Interviewer: The target is the PTS system IIAB component of Lacticaseibacillus paracasei, and the binder is an antibody Fv, its heavy (HC) and light (LC) chains each numbered sequentially.

Target: MAIIIVGHGNMPDAAKFSIKMITGLEENIFAVSLTPDQGNEDLQRQLDEILTQNTETTRWLIFTDLLGGSPNNLVTTHMFQKSGVQIISGFNLPMLLSAVLNPNQSSDQLLKECKRGIKDVIKKLRTVDTDEE

Starting binder: VH: EVQLQESGPSLVKPSQTLSLTCSVTGDSVDNLAWSWIRKFPGNKLEYMGYIGLSGGTSYHPSLKSRISITRDTSKNQHYLQLSSVTTEDTATYYCANLALNYWGEGTLVTVSA VL: DIVLTQSPATLSVTPGDSVSLSCRASQSVRTNLHWYQQKSHESPRLLIKYASTLVSGIPSRFSGSGSGTDFTLSINSVETEDFGMYFCQQTHKSPDTFGGGTKLEIK

Computed backbone of the complex, before any changes:
Amino acid sequence: MAIIIVGHGNMPDAAKFSIKMITGLEENIFAVSLTPDQGNEDLQRQLDEILTQNTETTRWLIFTDLLGGSPNNLVTTHMFQKSGVQIISGFNLPMLLSAVLNPNQSSDQLLKECKRGIKDVIKKLRTVDTDEE
Amino acid sequence: EVQLQESGPSLVKPSQTLSLTCSVTGDSVDNLAWSWIRKFPGNKLEYMGYIGLSGGTSYHPSLKSRISITRDTSKNQHYLQLSSVTTEDTATYYCANLALNYWGEGTLVTVSA
Amino acid sequence: DIVLTQSPATLSVTPGDSVSLSCRASQSVRTNLHWYQQKSHESPRLLIKYASTLVSGIPSRFSGSGSGTDFTLSINSVETEDFGMYFCQQTHKSPDTFGGGTKLEIK
Repeated sequence: MAIIIVGHGNMPDAAKFSIKMITGLEENIFAVSLTPDQGNEDLQRQLDEILTQNTETTRWLIFTDLLGGSPNNLVTTHMFQKSGVQIISGFNLPMLLSAVLNPNQSSDQLLKECKRGIKDVIKKLRTVDTDEE
Repeated sequence: EVQLQESGPSLVKPSQTLSLTCSVTGDSVDNLAWSWIRKFPGNKLEYMGYIGLSGGTSYHPSLKSRISITRDTSKNQHYLQLSSVTTEDTATYYCANLALNYWGEGTLVTVSA
Repeated sequence: DIVLTQSPATLSVTPGDSVSLSCRASQSVRTNLHWYQQKSHESPRLLIKYASTLVSGIPSRFSGSGSGTDFTLSINSVETEDFGMYFCQQTHKSPDTFGGGTKLEIK
């Protein structure tokens, strides 16, 4: 199983760096950053390069930054006919860490684990104090 | 291991179409993306374009009106066609994969009347 | 198109010397810059990918550095088999472009 993180600016590269810092893992984790001077051809080139250098990989988990954004649309169009591909938009660090540490989990489990890490922290503290009683 | 071999004519007349074949061994032509590069007299390299996994192509803007890169799964080959050649198209032509870590041996094509 | 300017055009050295070859891009290519060696009558050979990653099977005397617009290929203690042409290539923005090359020759 391999992971591709796709998005605008330096965010994919930064996410890969954070994953390595926290988990020590970097193998089979790829970052595709789209900078202001790049377009769809450049994103397609990067995807093709990753896929052709990893032909033994049968399962791809692809994280995009924005649903409906150009990177997400290109990745979807480019990959929709390939078997063993999942595309999840709106990635965050909890989602990425869960995917790296638990590579065999279902997409439903991954999305559920991600959601546990997304809280209004002050509101949660007030609710927990009430509910723990 | 992937191996690449160019084949085609070594001499082409001006205004004709240059057609080159790259034969692939060691993997299916559908599993990789394929580039064509040429080296002019004087050691200038030009990236001509590539065909990707989806069959989409990207070509050098100066060649876009005359170039075609295609592939044939049944023969495990990919092809370069360059139409309306002039003496300025005289070069050594290489096929390679997208990452340029597998190269063919190169074939010199001379365009001369 | 992104122009890559390599310098010097020719570098004459004695085996055992350490050398640095320069590649400058007309705009930032981040780390999407690659180095190739081409000896007479051979195809190009990838040495360094993504500015600084040594390709498997390439001797450790080769190294690459830089990001953005200024890049360097270094050869620590040149050996006789190292003489030939060296090219840089950017893959940041289509169309891909190559530098004009540096010829490394025996003094």

Where is the site?

Designer: Mainly along the target's helical stretch from E41 to Q53, plus nearby loop and helix residues. All structures and outcomes here are computed, not measured.

Interviewer: The opening candidate is HC G56N + HC A99V + LC H92Y. G56 grazes target Q44, A99 grazes Q53, and H92 contacts T35, D37 and Q38. Does predicted affinity fall?

Designer: No, it seems to rise, making this the reference. N56 hydrogen-bonds to target D48, V99 packs against E49 and Q53, and Y92 adds a hydrogen bond to T35. Any could contribute.

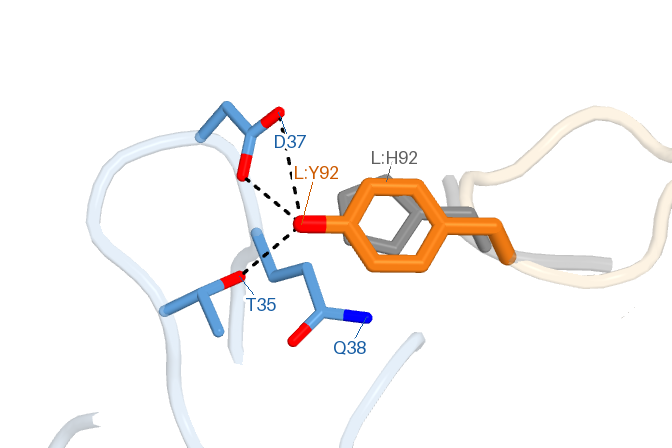
LC H92Y beside target T35, D37 and Q38, with the old side chain gray, the new orange and the target blue. Each close-up shows one of several predicted models, with close polar atoms joined by dashes; the text goes by what most predictions agree on, which may be fewer bonds.

Interviewer: In LC S28L + LC R30Y + LC D96T, S28 brushes target D37, R30 bonds to N10 and D13, and D96 salt-bridges R45. Does modelled binding weaken?

Designer: It does. L28 has no stable partner, Y30 skims target T35, and T96 merely rests against R45. Losing both salt bridges may explain it.

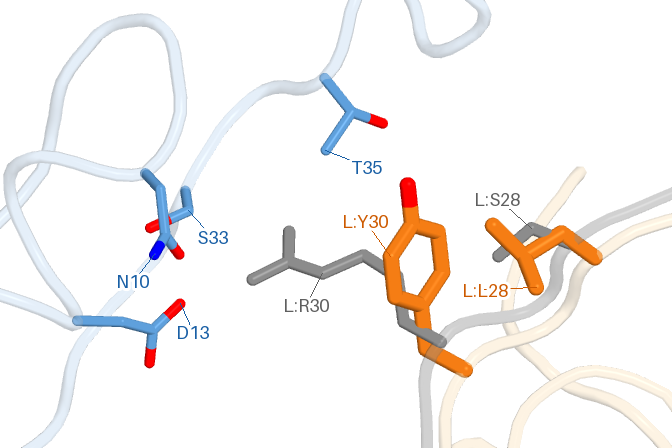
LC R30Y and S28L near target N10, D13 and T35.

Interviewer: HC S54L + LC R30H replaces a serine grazing target H78 and that same arginine. Is the binder likely stickier?

Designer: No, likely less sticky. L54 packs against target H78, but H30 loses N10 and D13. Those lost bonds may matter, though neither swap is isolated.

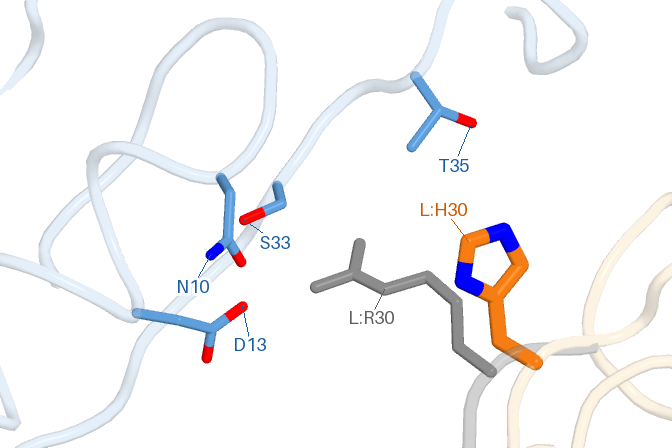
LC R30H near target N10 and D13.

Interviewer: For HC N31L + LC S94D, N31 brushes target T52 and T55, while S94 hydrogen-bonds to E41 and D42. Beneficial, detrimental or neutral?

Designer: Strongly detrimental, in the prediction. The binder cannot be placed reliably, so repulsion between its D94 and those target acids is only a guess.

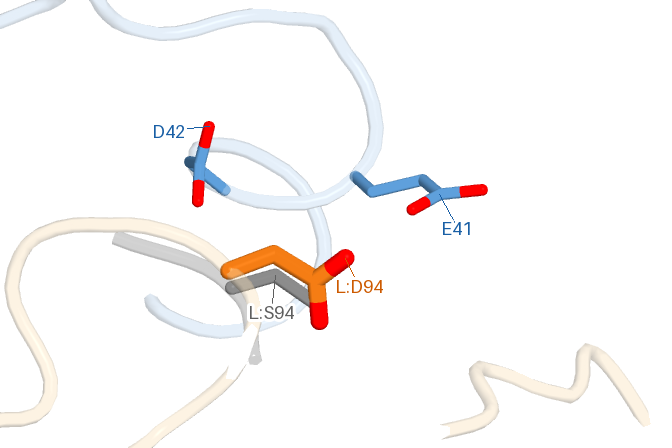
LC S94D with target E41 and D42.

Interviewer: HC Y50H + LC D96Q changes a tyrosine lying against target R45 and hydrogen-bonding to D48, plus R45's salt-bridge partner. Is this predicted to bind worse than the reference?

Designer: Yes, far worse. H50 hardly reaches target R45, Q96 lacks the charge to pair with it, and both HC hydrogen bonds to D48 disappear. That central network probably matters.

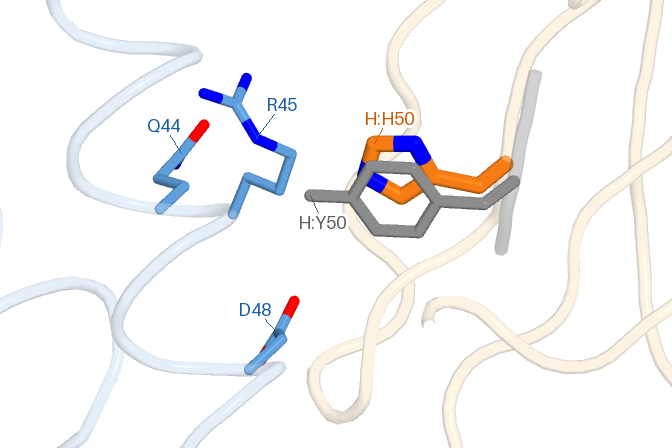
HC Y50H with target R45 and D48.

Interviewer: In HC L32Q + HC N101D, L32 packs against target T52 and N101 has no lasting contact. Does computed affinity drop?

Designer: No, it seems to increase, and both swaps enter the reference. Q32 only grazes T52 and D101 still has no partner, so the contacts don't explain it.

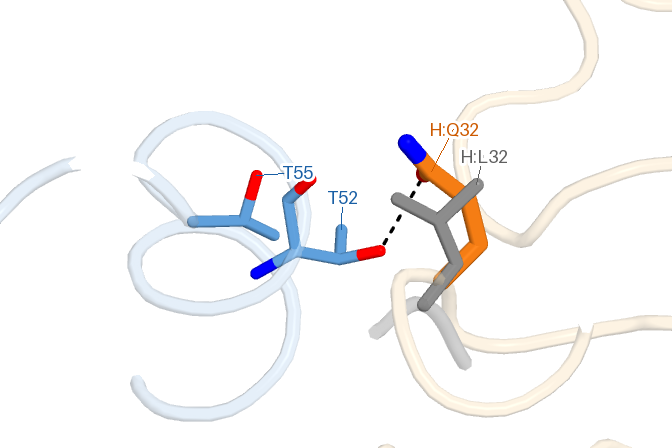
HC L32Q near target T52 and T55.

Interviewer: HC Y50R + LC D96P revisits the pair holding target R45 and D48. Does it weaken predicted binding?

Designer: Yes, greatly. R50 reaches the target's E41 backbone, but P96 loses R45. Replacing an acid's support with a nearby positive charge probably suits R45 poorly.

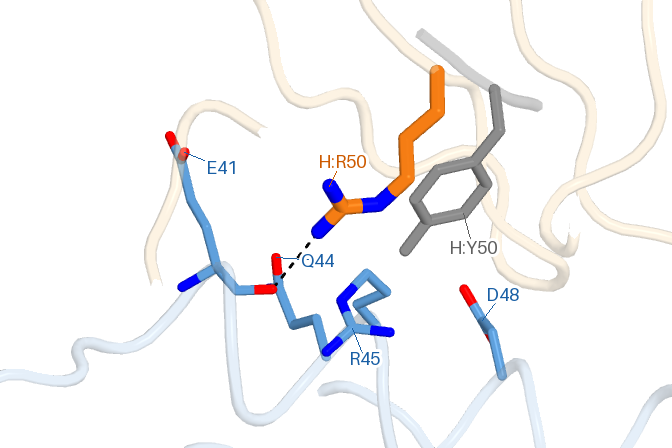
HC Y50R with target E41, R45 and D48.

Interviewer: With HC L98R + LC D96E, the leucine lies across target R45, D48, E49 and T52, and the aspartate pairs with R45. Likely stickier?

Designer: No, likely much less sticky, with no trustworthy placement. E96 keeps the charge, but both side chains lengthen and may crowd target R45.

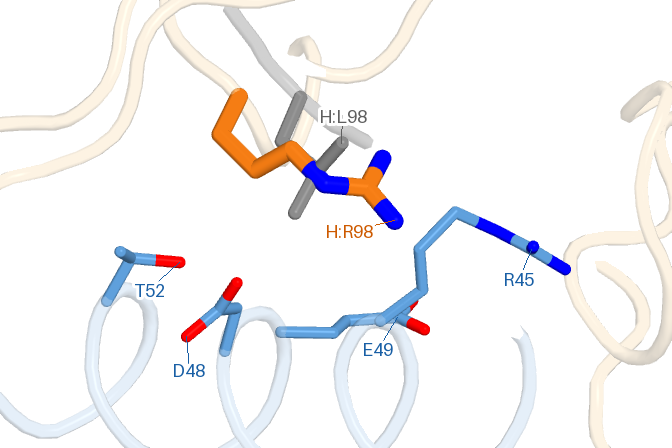
HC L98R with target R45, D48, E49 and T52.

Interviewer: HC Q32R + HC S54L changes residues brushing target T52 and H78, respectively. Which label fits the prediction?

Designer: Neutral, so the reference stands. L54 packs against target H78 and K82, R32 still just brushes T52, and LC Q27 loses its bond to D37. Gains and losses may cancel.

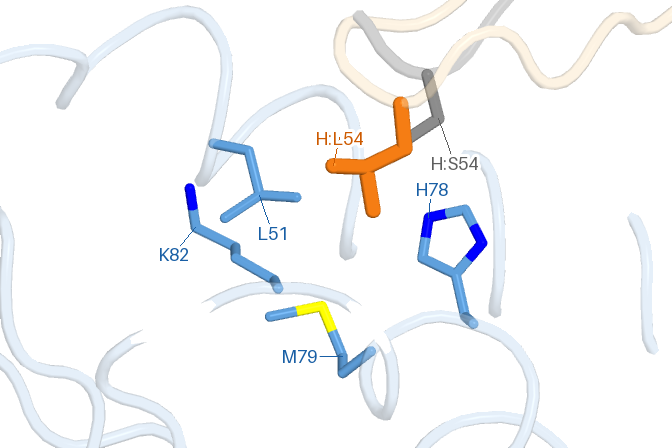
HC S54L near target H78 and K82.

Interviewer: HC S54L + LC N32R pairs that serine swap with one at an asparagine lacking stable contacts. A worse binder in the model?

Designer: No, a better one, and it becomes the reference. HC L54 and N56 pack against target H78, while LC R32 salt-bridges E49 despite nearing positive R45. As S54L brings no gain in its earlier pairings, the arginine plausibly helps.

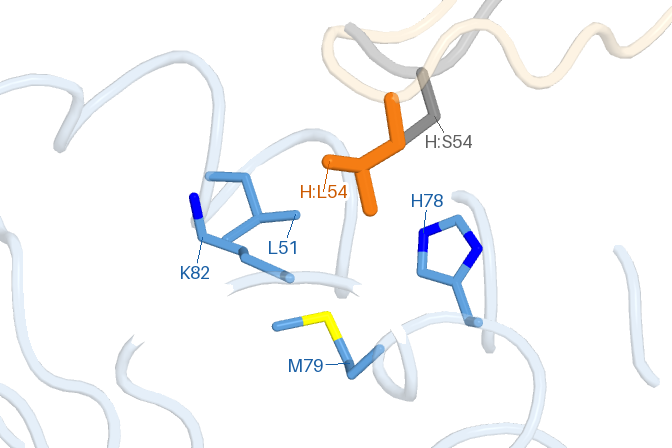
HC S54L near target L51, H78 and M79.

Interviewer: In HC S58H + LC R30N, S58 hydrogen-bonds to target E41, and R30 holds N10 and D13. Does predicted affinity decline?

Designer: No, it seems steady, and the reference stays. H58 trades target E41 for packing on Q44, while N30 loses both partners. R30's bonds appear dispensable here, or compensated.

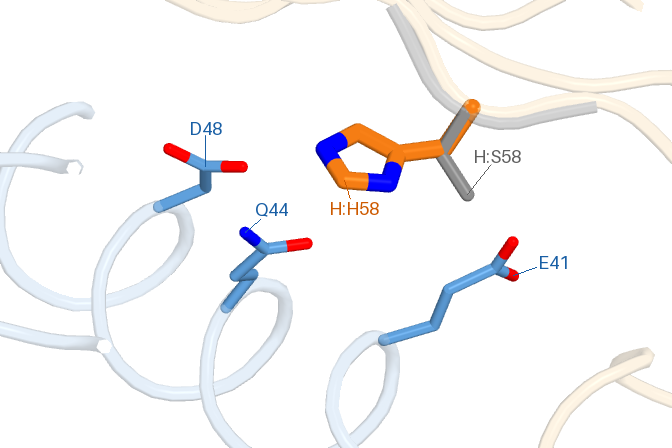
HC S58H with target E41 and Q44.

Interviewer: Consider HC A33M + HC S58R + LC S94Y. A33's backbone bonds to target T52, S58 to E41, and S94 to E41 and D42. Is binding expected to weaken?

Designer: Yes, sharply. M33 packs against target D48 and E49, and R58 salt-bridges E41 and D42 while nearing R45. But Y94 loses its bonds, and those to T52 vanish. Extra bulk may disturb the fit.

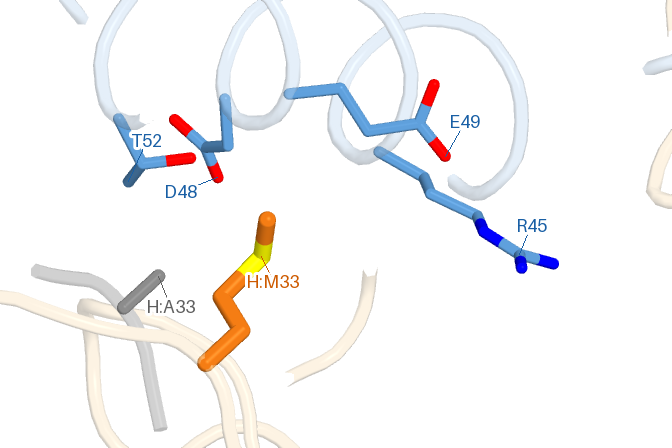
HC A33M with target D48, E49 and T52.

Interviewer: In HC L54R + HC N56G + HC D101N, L54 and N56 touch target H78, N56 bonds to D48, and D101 has no partner. Likely stickier?

Designer: No, likely less so. R54 retains target H78, G56 only skims Q44, and N101 remains unpartnered. Lost hydrogen bonds to D48 and T52 may be responsible.

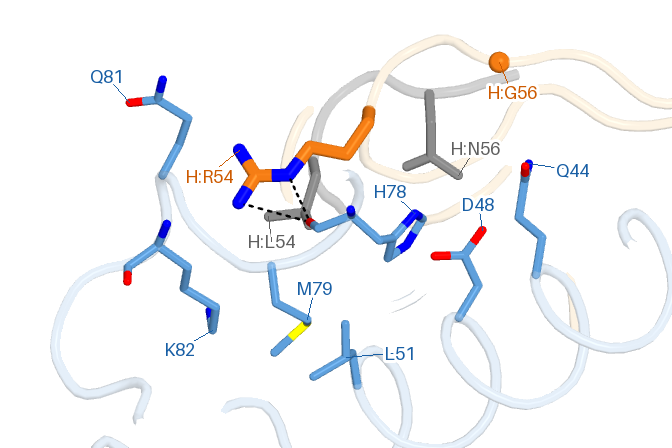
HC L54R and N56G near target Q44, D48 and H78.

Interviewer: HC Y50R + HC L98P + LC R32K alters two residues covering target R45 and D48, plus E49's salt-bridge partner. How would you label the prediction?

Designer: Strongly detrimental. R50 salt-bridges target D48 but sits near R45, P98 loses leucine's packing, and K32 scarcely reaches E49. One new ion pair apparently cannot offset that.

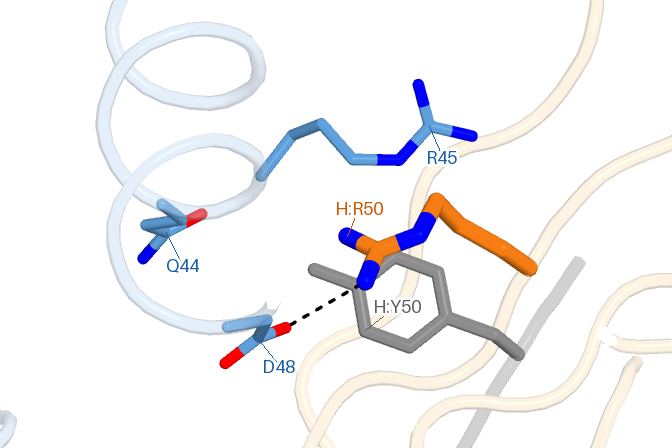
HC Y50R with target R45 and D48.

Interviewer: For HC L53W + HC N56Y + LC Y92T, L53 touches target L51 and T52, N56 holds D48 and H78, and Y92 spans T35, D37 and Q38. Is modelled binding worse?

Designer: Yes, much worse. W53 reaches target K82 and Y56 packs against Q44 and H78, but N56's bond to D48 goes, and T92 keeps only a backbone bond to Q38. Those polar losses probably outweigh the new packing.

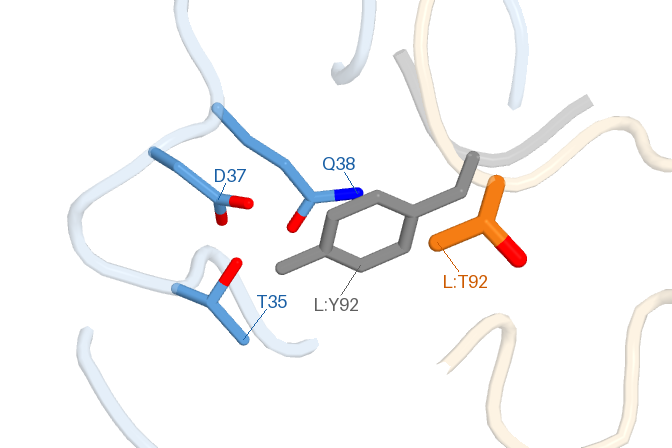
LC Y92T with target T35, D37 and Q38.

Interviewer: LC T91V + LC Y92V replaces a threonine against target R45 and that same tyrosine. Does predicted affinity decrease?

Designer: Yes, it seems to. V91 only grazes target R45 and E49, and V92 retains just the backbone bond. Valine is probably too short and nonpolar to replace tyrosine's contacts.

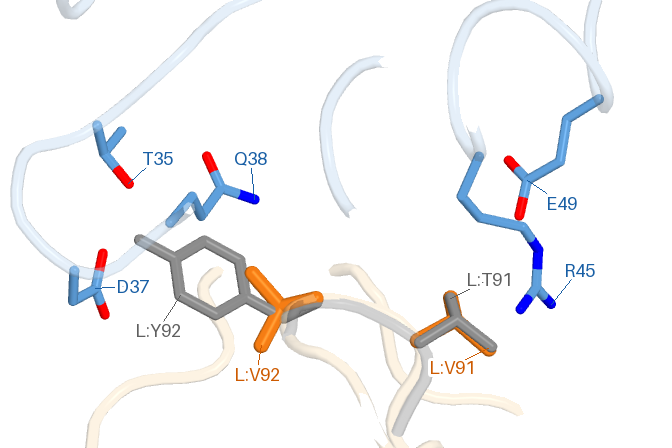
LC Y92V and T91V near target T35, D37, Q38 and R45.

Interviewer: LC T91E + LC Y92S changes the same neighbors of target R45 and the T35 to Q38 loop. Does computed binding weaken?

Designer: Yes, greatly. S92 likewise keeps only the backbone bond, while E91 touches target R45 but approaches E49. Repulsion between those acids may add to the loss.

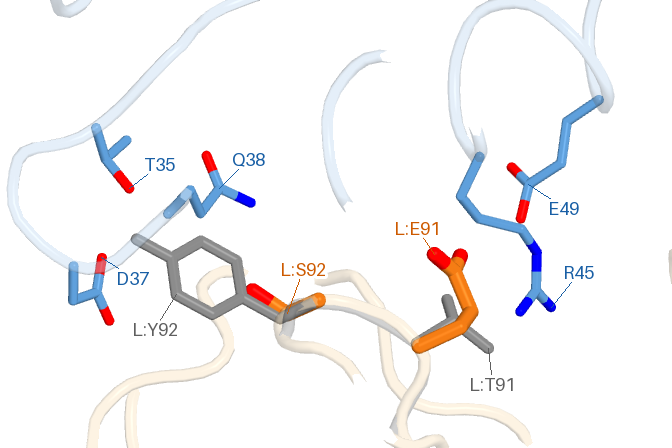
LC Y92S and T91E near target D37, Q38, R45 and E49.

Interviewer: Which design is best overall?

Designer: The one carrying HC L32Q + HC S54L + HC G56N + HC A99V + HC N101D + LC N32R + LC H92Y, predicted to bind far better than the start.

Final binder: VH: EVQLQESGPSLVKPSQTLSLTCSVTGDSVDNQAWSWIRKFPGNKLEYMGYIGLLGNTSYHPSLKSRISITRDTSKNQHYLQLSSVTTEDTATYYCANLVLDYWGEGTLVTVSA VL: DIVLTQSPATLSVTPGDSVSLSCRASQSVRTRLHWYQQKSHESPRLLIKYASTLVSGIPSRFSGSGSGTDFTLSINSVETEDFGMYFCQQTYKSPDTFGGGTKLEIK

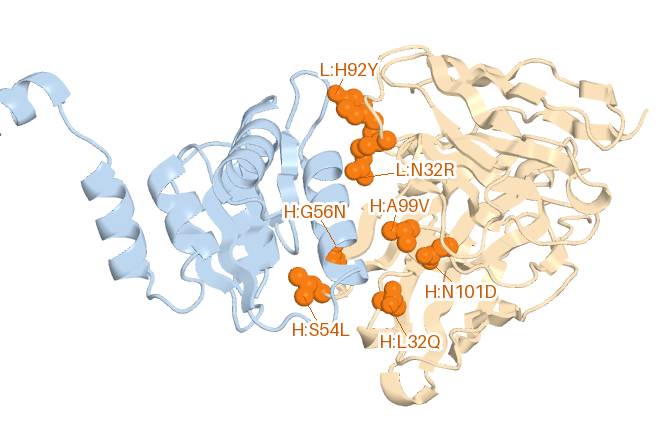
The final complex, target pale blue and binder pale orange, with changed side chains as orange spheres.

Interviewer: What does this target want?

Designer: The predictions favor surrounding target R45 with aromatic HC Y50, hydrophobic HC L98 and the short acid LC D96. Target D48 suits hydrogen bonds from HC Y50 and N56, E49 suits arginine at LC 32, and H78 accepts leucine at HC 54. They also favor tyrosine at LC 92 for the target's T35 to Q38 loop, and a small serine at LC 94 beside E41 and D42. LC 30 and HC 58 seem more negotiable.

Since swaps come in groups, individual credit is uncertain. Still, the predictions argue against shrinking LC 92, placing acids at LC 91 or 94, adding bulk at HC 33, or disturbing the trio around target R45.